# Nanobody substitutions against a bacterial DNA polymerase subunit beta

Target sequence (possibly a single domain): MKSLISISKKIWEERKKYFENYLEHGEKIKRIARDLLSDDLKVLIFGSVVRGDWNANSDIDVLIVSEKFSSNWEENRWVRTHIKRSIGSLSPFQIHLASVEEYESWWKRFVEKNCVEV

Starting nanobody: QVQLVETGGGLVQAGGSLRLSCVASGGTVRYPLMGWFRQAPGKERDFVAGIMRSGDMIYYQDSVKGRFTISRDNAKNTVYLQMNSLKPEDTAVYYCKAKYIDLGGGGGMGSVWGRGTLVTVSS

The two are predicted to dock like this:
């Protein structure tokens, strides 16, 4: 019992570091995304990490907006996986990909009042 | 193949209520964002409500705030729209939309629309 509690605390402390340094990780994510896609993309971090009310079960939500993300995503569908692998397997980052159209019609309302643009 | 199926549409008098359901299916998939759109005759399809997987981020079109409630059941991959105090201007085909992550397909990401369900509100 005590060793299981100690392991859980260690995992939580590793996740906490991502929340405390989320802007640094966001900048890395933007750099990777620009290398993979184009210079005209938008990267937004939103949710509880920006509000400051996160906990151990929270995600760090990142929205990447690019004209490269269309209804036919076949050539770009693995961008999310590549970024996740690069920032760490235990990372709380949740990477969302949107076309410019999806951003304007859907995501913008979710993020515009409670986000940080990287 | 990910599919969305909406149910719960129908004819209701003004002031009445309806509950829409949208069930997502098709493999080992996670749904970070689900939501509802509607298309009235002669209009473009427009956002109604959306909800993140965590349930802590919910957003409504201004015209439905206080009357409509979105919720989801992640275990059933289902999103709901409880529509109260219905008005004739709510008459539309209601579409479910989801962003998904295909866990069985290596974590690729996509989006999908449902076929729609008709809601008619009579005066």
């Amino acid at each position: 019992m005590k060793s299981l509690i100690s392991i859980s605390k260690k995992i939580w402390e590793e996740r906490k570091k991502y929340f405390e340094n989320y802007l640094e990780h966001g900048e890395k994510i933007k750099r990777i995304a620009r290398d993979l896609l184009s210079d005209d993309l938008k990267v937004l971090i939103f949710g509880s990490v920006v509000r400051g009310d996160w906990n151990a079960n929270s995600d760090i939500d990142v929205l990447i907006v690019s004209e490269k993300f269309s209804s036919n995503w076949e050539e770009n569908r693995w961008v999310r996986t590549h970024i996740k692998r690069s920032i760490g397997s235990l990372s709380p980052f949740q990477i969302h990909l949107a076309s410019v159209e999806e951003y304007e019609s859907w995501w913008k309302r979710f993020v515009e009042k409670n986000c940080v643009e990287v | 193949q990910v599919q969305l199926v909406e149910t719960g549409g129908g004819l209701v008098q003004a002031g009445g209520s309806l509950r829409l359901s949208c069930v997502a299916s098709g493999g080992t998939v996670r749904y970070p964002l689900m939501g509802w759109f509607r298309q009235a005759p002669g209009k473009e399809r427009d956002f109604v409500a959306g909800i993140m997987r965590s349930g802590d981020m919910i957003y409504y079109q201004d015209s439905v705030k206080g009357r409509f409630t979105i919720s989801r059941d992640n275990a059933k991959n289902t999103v709901y729209l409880q529509m109260n105090s219905l008005k004739p201007e709510d008459t539309a085909v209601y579409y479910c939309k989801a962003k998904y992550i295909d866990l069985g397909g290596g974590g690729g990401m996509g989006s999908v629309w449902g076929r729609g369900t008709l809601v008619t509100v009579s005066s």

The site included the target's aromatic residues F46, W106, W107 and F110, the charged R51 and E102, and a helix carrying R77, W78, R80 and T81. All structures were computed, and every binding outcome is a prediction from a modelled interface, with nothing measured.

Numbering is sequential along each chain, without an antibody scheme. Residues belong to the binder unless marked as the target's. Each candidate was made from and compared with the reference, the best design up to that point.

## G107->W, G108->L

The candidate with G107->W and G108->L scored below the starting design. In CDR3, L108 packed against target R77 and W78, where glycine had only grazed R77, while W107 merely brushed target R80 and T81. Tryptophan may have added bulk for little return, though its effect was not isolated.

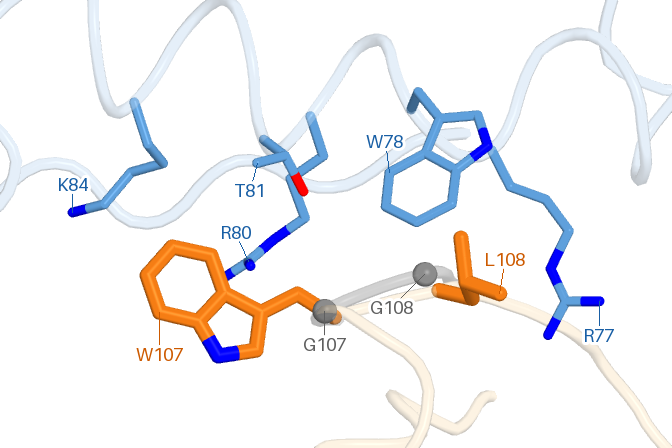
G107->W and G108->L beside target R77, W78, R80 and T81, with old side chains gray, new ones orange and target residues blue. Only one of the repeated predictions is pictured each time, with dashes for its possible hydrogen bonds; a bond that most other predictions lack is treated as absent in the text.

## G35->M, M57->F, I101->S

G35->M, M57->F and I101->S ranked far worse, and the variant could not be placed reliably. In the reference, G35 (CDR1) had grazed target W106, M57 (CDR2) had packed against target F46 and F110, and I101 (CDR3) against target R80. Crowding at 35 or 57 and lost packing at 101 were all possible causes.

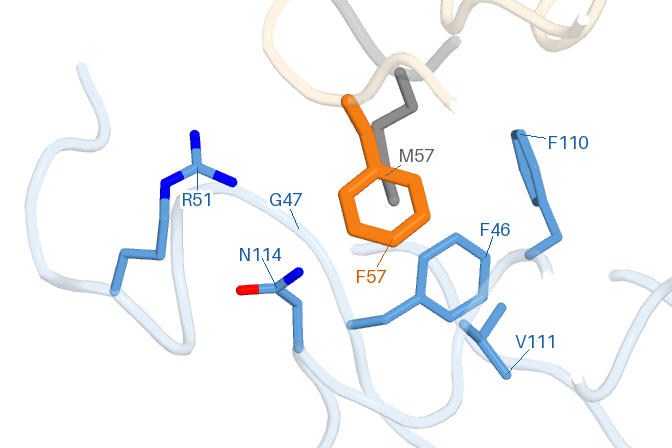
M57->F near target F46, G47, R51 and F110.

## S54->N, G108->A, M109->D

With S54->N, G108->A and M109->D, the modelled interface improved. M109 had lain against target R80, H96 and L97. D109 formed a salt bridge with that arginine and packed against target W73 and L97. A108 made firmer contact with target R77, while CDR2 position 54 still had no lasting contact. Charge pairing and a small added methyl group plausibly suited this arginine-bearing helix. All three substitutions entered the reference.

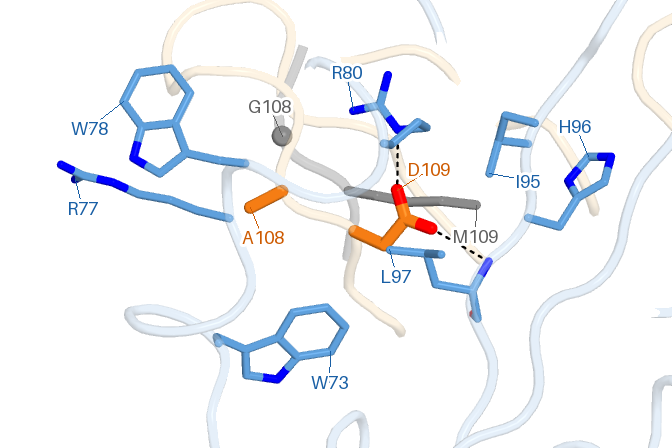
M109->D and G108->A among target W73, R77, R80 and L97.

## K97->P, G107->P, S111->E

The calculation strongly disfavored K97->P, G107->P and S111->E, all in CDR3. P97 still touched target W106 but gave up lysine's salt bridge to target E102. E111 replaced a hydrogen bond to that glutamate with a nearby like charge. P107 lost the backbone hydrogen bond to target R80, and K99 lost its bond to the backbone of target L97. Repulsion and a proline-constrained loop probably both contributed.

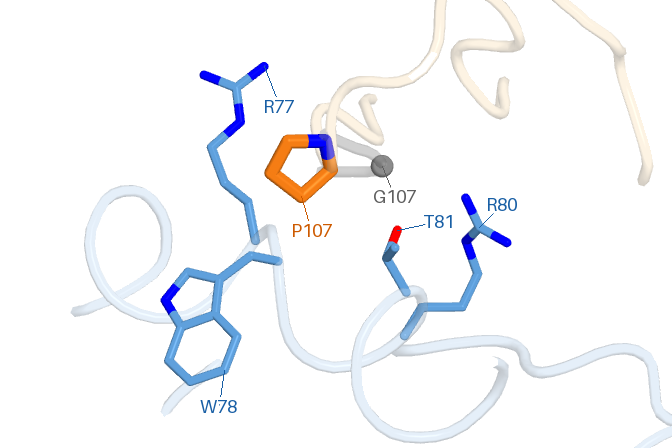
G107->P beside target R77, W78, R80 and T81.

## L33->Y, G50->E, A98->Y

L33->Y, G50->E and A98->Y came out far behind in the prediction, with no dependable binding geometry. L33 (CDR1) had nestled against target W106, W107 and F110, while G50 (CDR2) and A98 (CDR3) had lightly touched target F110 and W106, respectively. Larger side chains, one of them charged, may not have fitted against these rings.

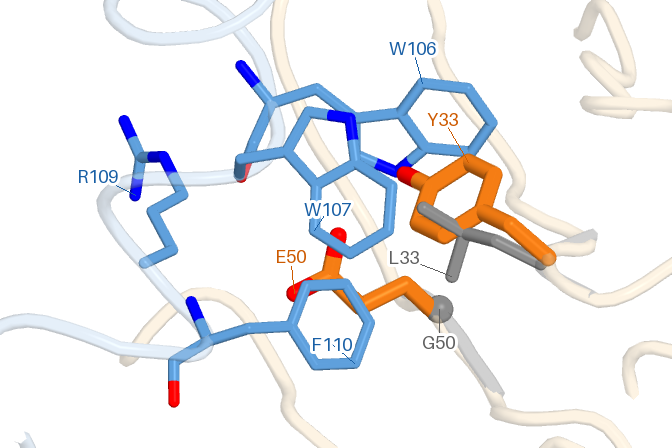
L33->Y and G50->E, laid onto the earlier design's pose, near target W106, W107, R109 and F110.

## I101->V, G105->E

I101->V and G105->E left the ranking about level. The shorter valine preserved packing on target R80. E105, also in CDR3, reached target W78 where glycine had made no steady contact, but this brought no evident gain. Neither substitution was kept.

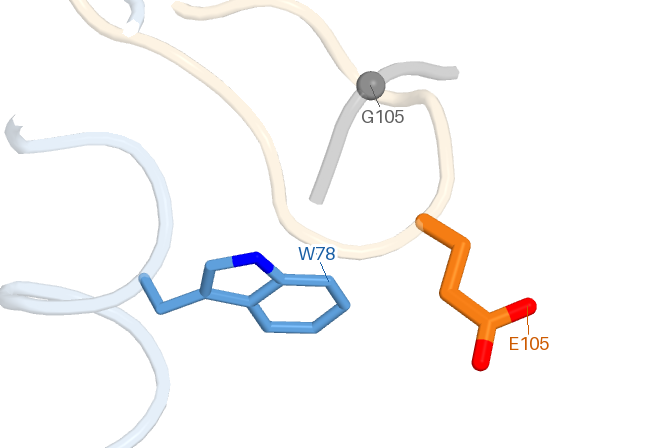
G105->E beside target W78, with the old binder laid onto the new pose.

## M52->N, M57->N

The CDR2 pair M52->N and M57->N ranked worse. M52 had covered target F46, W107 and F110, whereas N52 only skimmed target D61. N57 traded packing on target F46 for hydrogen bonds to target R51 and D61, and N54 bonded to target D59. In CDR3, G106 and S111 lost hydrogen bonds to target T81 and E102. In this background, the new polar contacts apparently did not repay the losses.

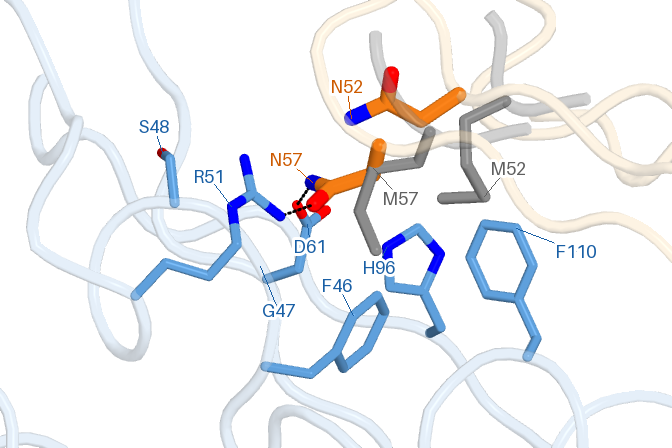
M52->N and M57->N near target F46, R51, D61 and F110.

## P32->V, M52->N

The modelled interface deteriorated with P32->V and M52->N. In CDR1, V32 packed on target H96 and W107, where proline had only brushed H96. N52 reduced methionine's aromatic packing to a slight touch on target F110, and K97 lost its salt bridge to target E102. Those losses may have outweighed the valine's contribution.

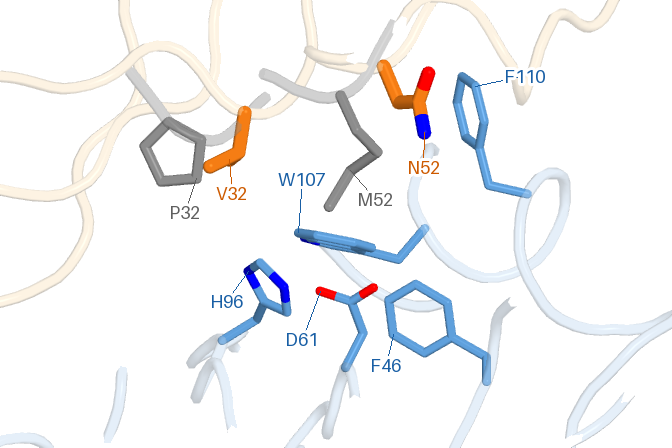
P32->V and M52->N near target H96, W107 and F110.

## M52->W, M57->L, Y59->D

M52->W, M57->L and Y59->D scored below the reference. W52 packed against target F46, H96 and W107, and L57 shifted from target F46 to F110. Position 59, also in CDR2, exchanged packing on target F110 for a salt bridge to target R109. R53 gained salt bridges to target D59 and D61, while G106 lost its bond to target T81. The extra charge pairs did not ensure a gain, perhaps because exposed salt bridges compete with water.

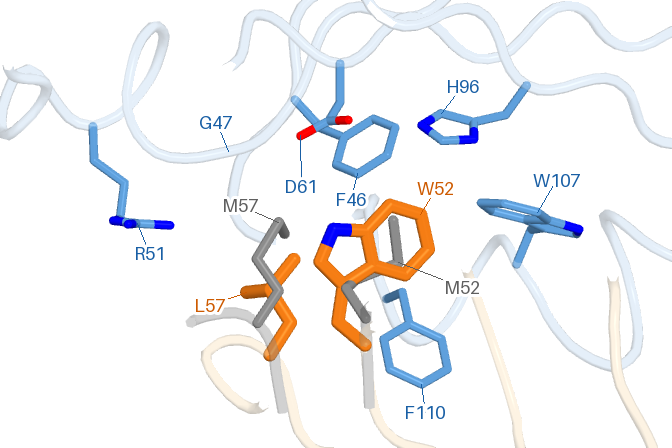
M52->W and M57->L among target F46, H96, W107 and F110.

## Y59->F, G106->S

Y59->F with G106->S scored about the same as the reference and was not retained. F59 kept the ring against target F110 and also packed on target R109, suggesting the hydroxyl was dispensable here. S106 exchanged a backbone hydrogen bond to target T81 for contact with target W78.

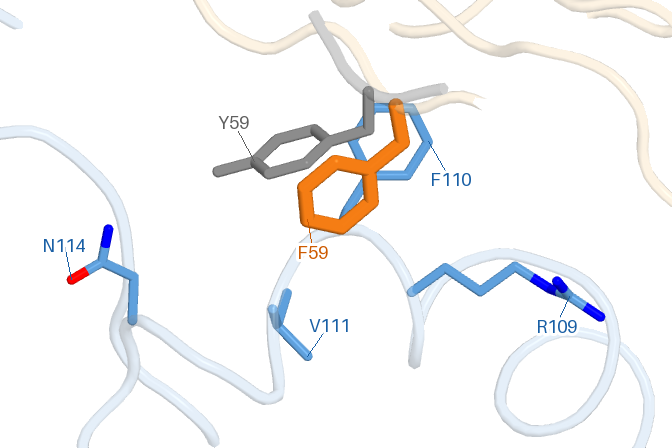
Y59->F against target R109 and F110.

## M52->N, K97->F

M52->N and K97->F came out ahead in the prediction. N52 again barely reached target F110. F97 retained packing on target W106 without the salt bridge to target E102, and framework F47 gained contact with target F110. Since M52->N had also appeared in two losing candidates, phenylalanine was the likelier source of the gain, perhaps by fitting the tryptophan better than lysine had. It was not tested alone, and both substitutions were carried forward.

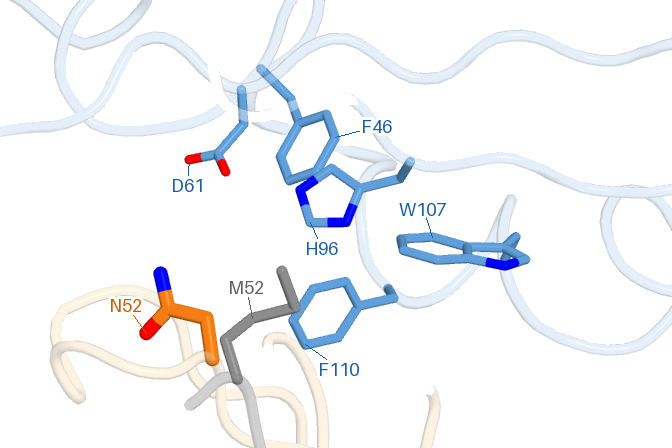
M52->N near target F46, D61, W107 and F110.

## M57->F, F97->H

M57->F and F97->H were heavily disfavored by the calculation. F57 extended methionine's packing on target F46 and F110 to target G47 and N114, and H97 still touched target W106. N52 and N54 gained hydrogen bonds to target D61 and N57, but K99 lost its bond to target L97. The contacts did not explain so large a drop. Histidine's polarity or a strained fit of F57 may have mattered.

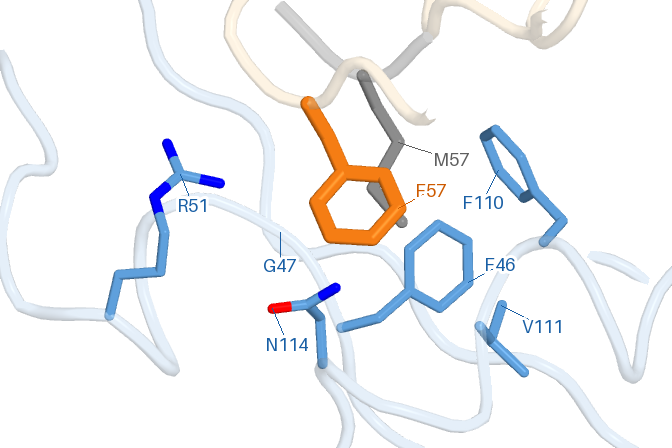
M57->F among target F46, G47, F110 and N114.

## M57->N, Y100->F

The calculation favored M57->N with Y100->F, and this candidate became the reference. N57 packed against target F46, G47 and F110 and hydrogen-bonded to the backbone of target F110. N52 now bonded to target D61 and packed on target F110. In CDR3, F100 made no steady contact, where tyrosine had grazed target R77.

The asparagine pair had lost earlier, when K97 and Y100 were present and N57 faced target R51 and D61. Its value therefore seemed to depend on the surrounding residues, possibly through whether N57 could both pack and hydrogen-bond.

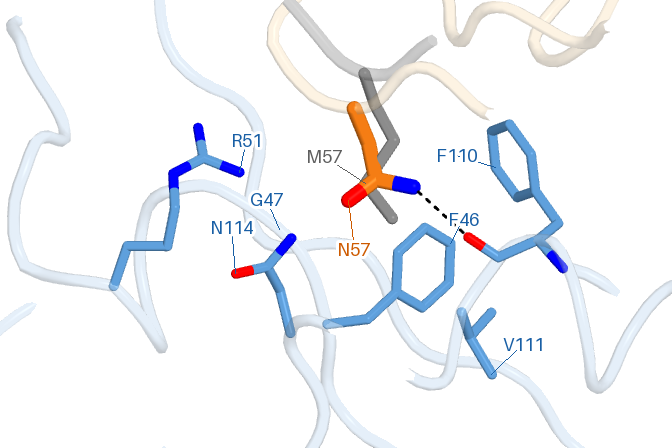
M57->N beside target F46, G47 and F110.

## N54->H, G107->L, A108->L

N54->H, G107->L and A108->L produced no clear change in rank and were not kept. H54 preserved the hydrogen bond to the backbone of target N57. L107 retained backbone bonds to target R80 and T81 and added packing on the threonine, while L108 touched target R77 and W78, as alanine had. Leucine seemed tolerated at both positions, hinting that W107 had been the earlier problem.

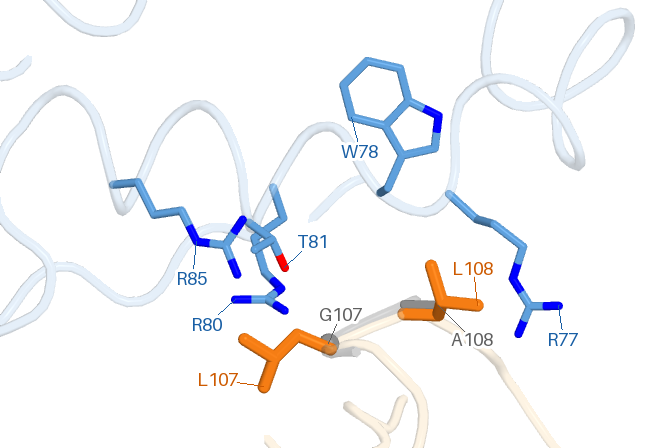
G107->L and A108->L along target R77, W78, R80 and T81.

## R53->K, N54->Y, G107->M

R53->K, N54->Y and G107->M scored far below the reference. K53 failed to maintain arginine's salt bridge to target D59. Y54 packed on target S58 and D59 but lost the bond to target N57. M107 gave up the backbone bonds to target R80 and T81, and D109 lost one to target R77. Losing polar anchors in CDR2 and CDR3 together probably explained the fall.

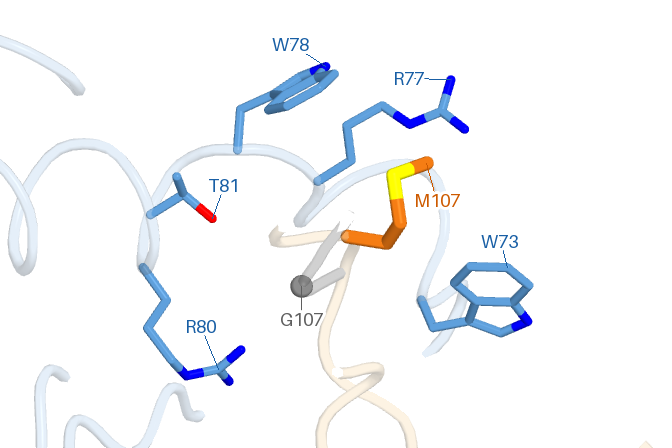
G107->M beside target R77, R80 and T81.

## G50->N, F97->M

With G50->N and F97->M, the modelled interface deteriorated sharply. N50 packed on target F110, which glycine had only grazed, and M97 stayed against target W106. However, F47 lost contact with target W106 and N52 with target F110, and new hydrogen bonds from D56 and N57 to target S58 and R51 did not compensate. A side chain at 50 may have displaced its neighbors, and methionine may have matched the tryptophan less well than phenylalanine.

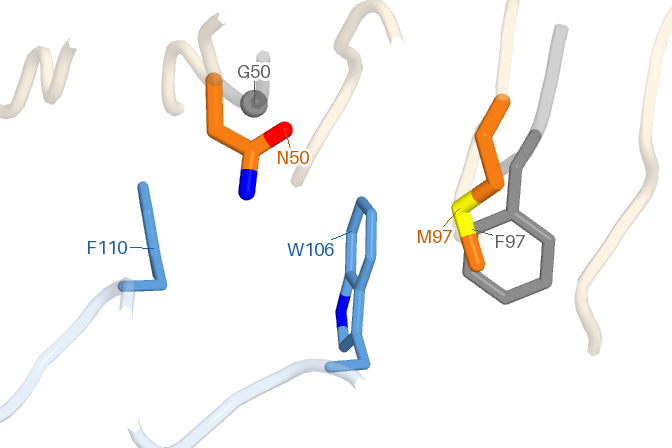
G50->N and F97->M against target W106 and F110.

## N54->S, N57->Q, D109->Q

N54->S, N57->Q and D109->Q ranked roughly even with the reference, which stayed in place. S54 lost the bond to target N57. Q57 kept asparagine's contacts and added a bond to the backbone of target G47. Q109 gave up the salt bridge to target R80 and the bonds to target R77, but bonded to the backbone of target L97 as K99 lost its own bond there. Gains and losses may have cancelled.

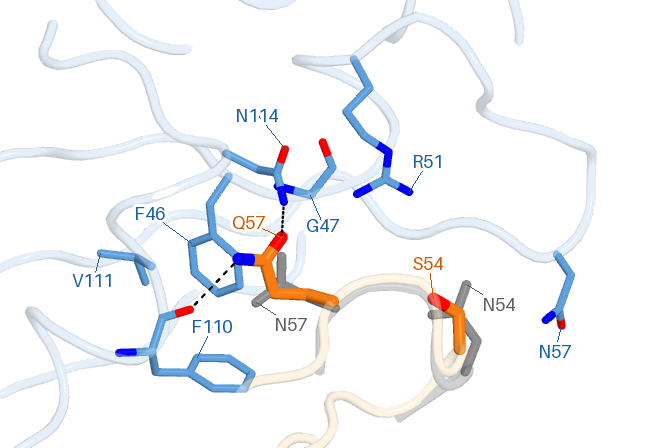
N57->Q and N54->S near target F46, G47, N57 and F110.

## The best design and what the target wants

The best design arose from the M57->N, Y100->F candidate and also carried M52->N, S54->N, K97->F, G108->A and M109->D. It ranked far better than the start, with a confidently predicted interface.

Final nanobody: QVQLVETGGGLVQAGGSLRLSCVASGGTVRYPLMGWFRQAPGKERDFVAGINRNGDNIYYQDSVKGRFTISRDNAKNTVYLQMNSLKPEDTAVYYCFAKFIDLGGGGADGSVWGRGTLVTVSS

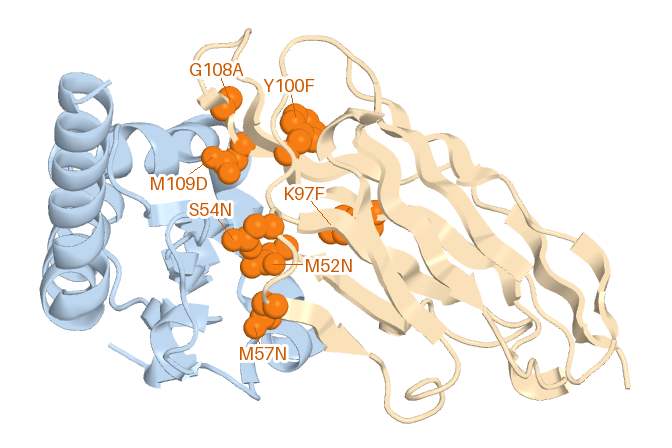
The final complex, with the target pale blue, the binder pale orange and side chains that differ from the start as orange spheres.

The predictions favor a hydrophobic core of L33, F37, F47 and F97 around target W106, with a ring at 59 against target F110. In CDR2 they favor R53 paired with target D59 and, alongside F97 and F100, amides at 52 and 57 that combine packing with hydrogen bonding. Either asparagine or glutamine served at 57.

In CDR3, the preferred arrangement has K99 bridging to target E102, a branched hydrophobic residue at 101, a backbone at 107 able to bond to target R80 and T81, and alanine or leucine at 108. Aspartate at 109 pairs with target R80, although glutamine was tolerated in one combination.

The predictions argue against enlarging G35, G50 or A98, placing phenylalanine at 57, using proline, histidine or methionine at 97, using proline, tryptophan or methionine at 107, and putting an acid beside target E102. Every substitution was tested with others, so these preferences are inferences about combinations. Added contacts alone did not reliably improve predicted binding.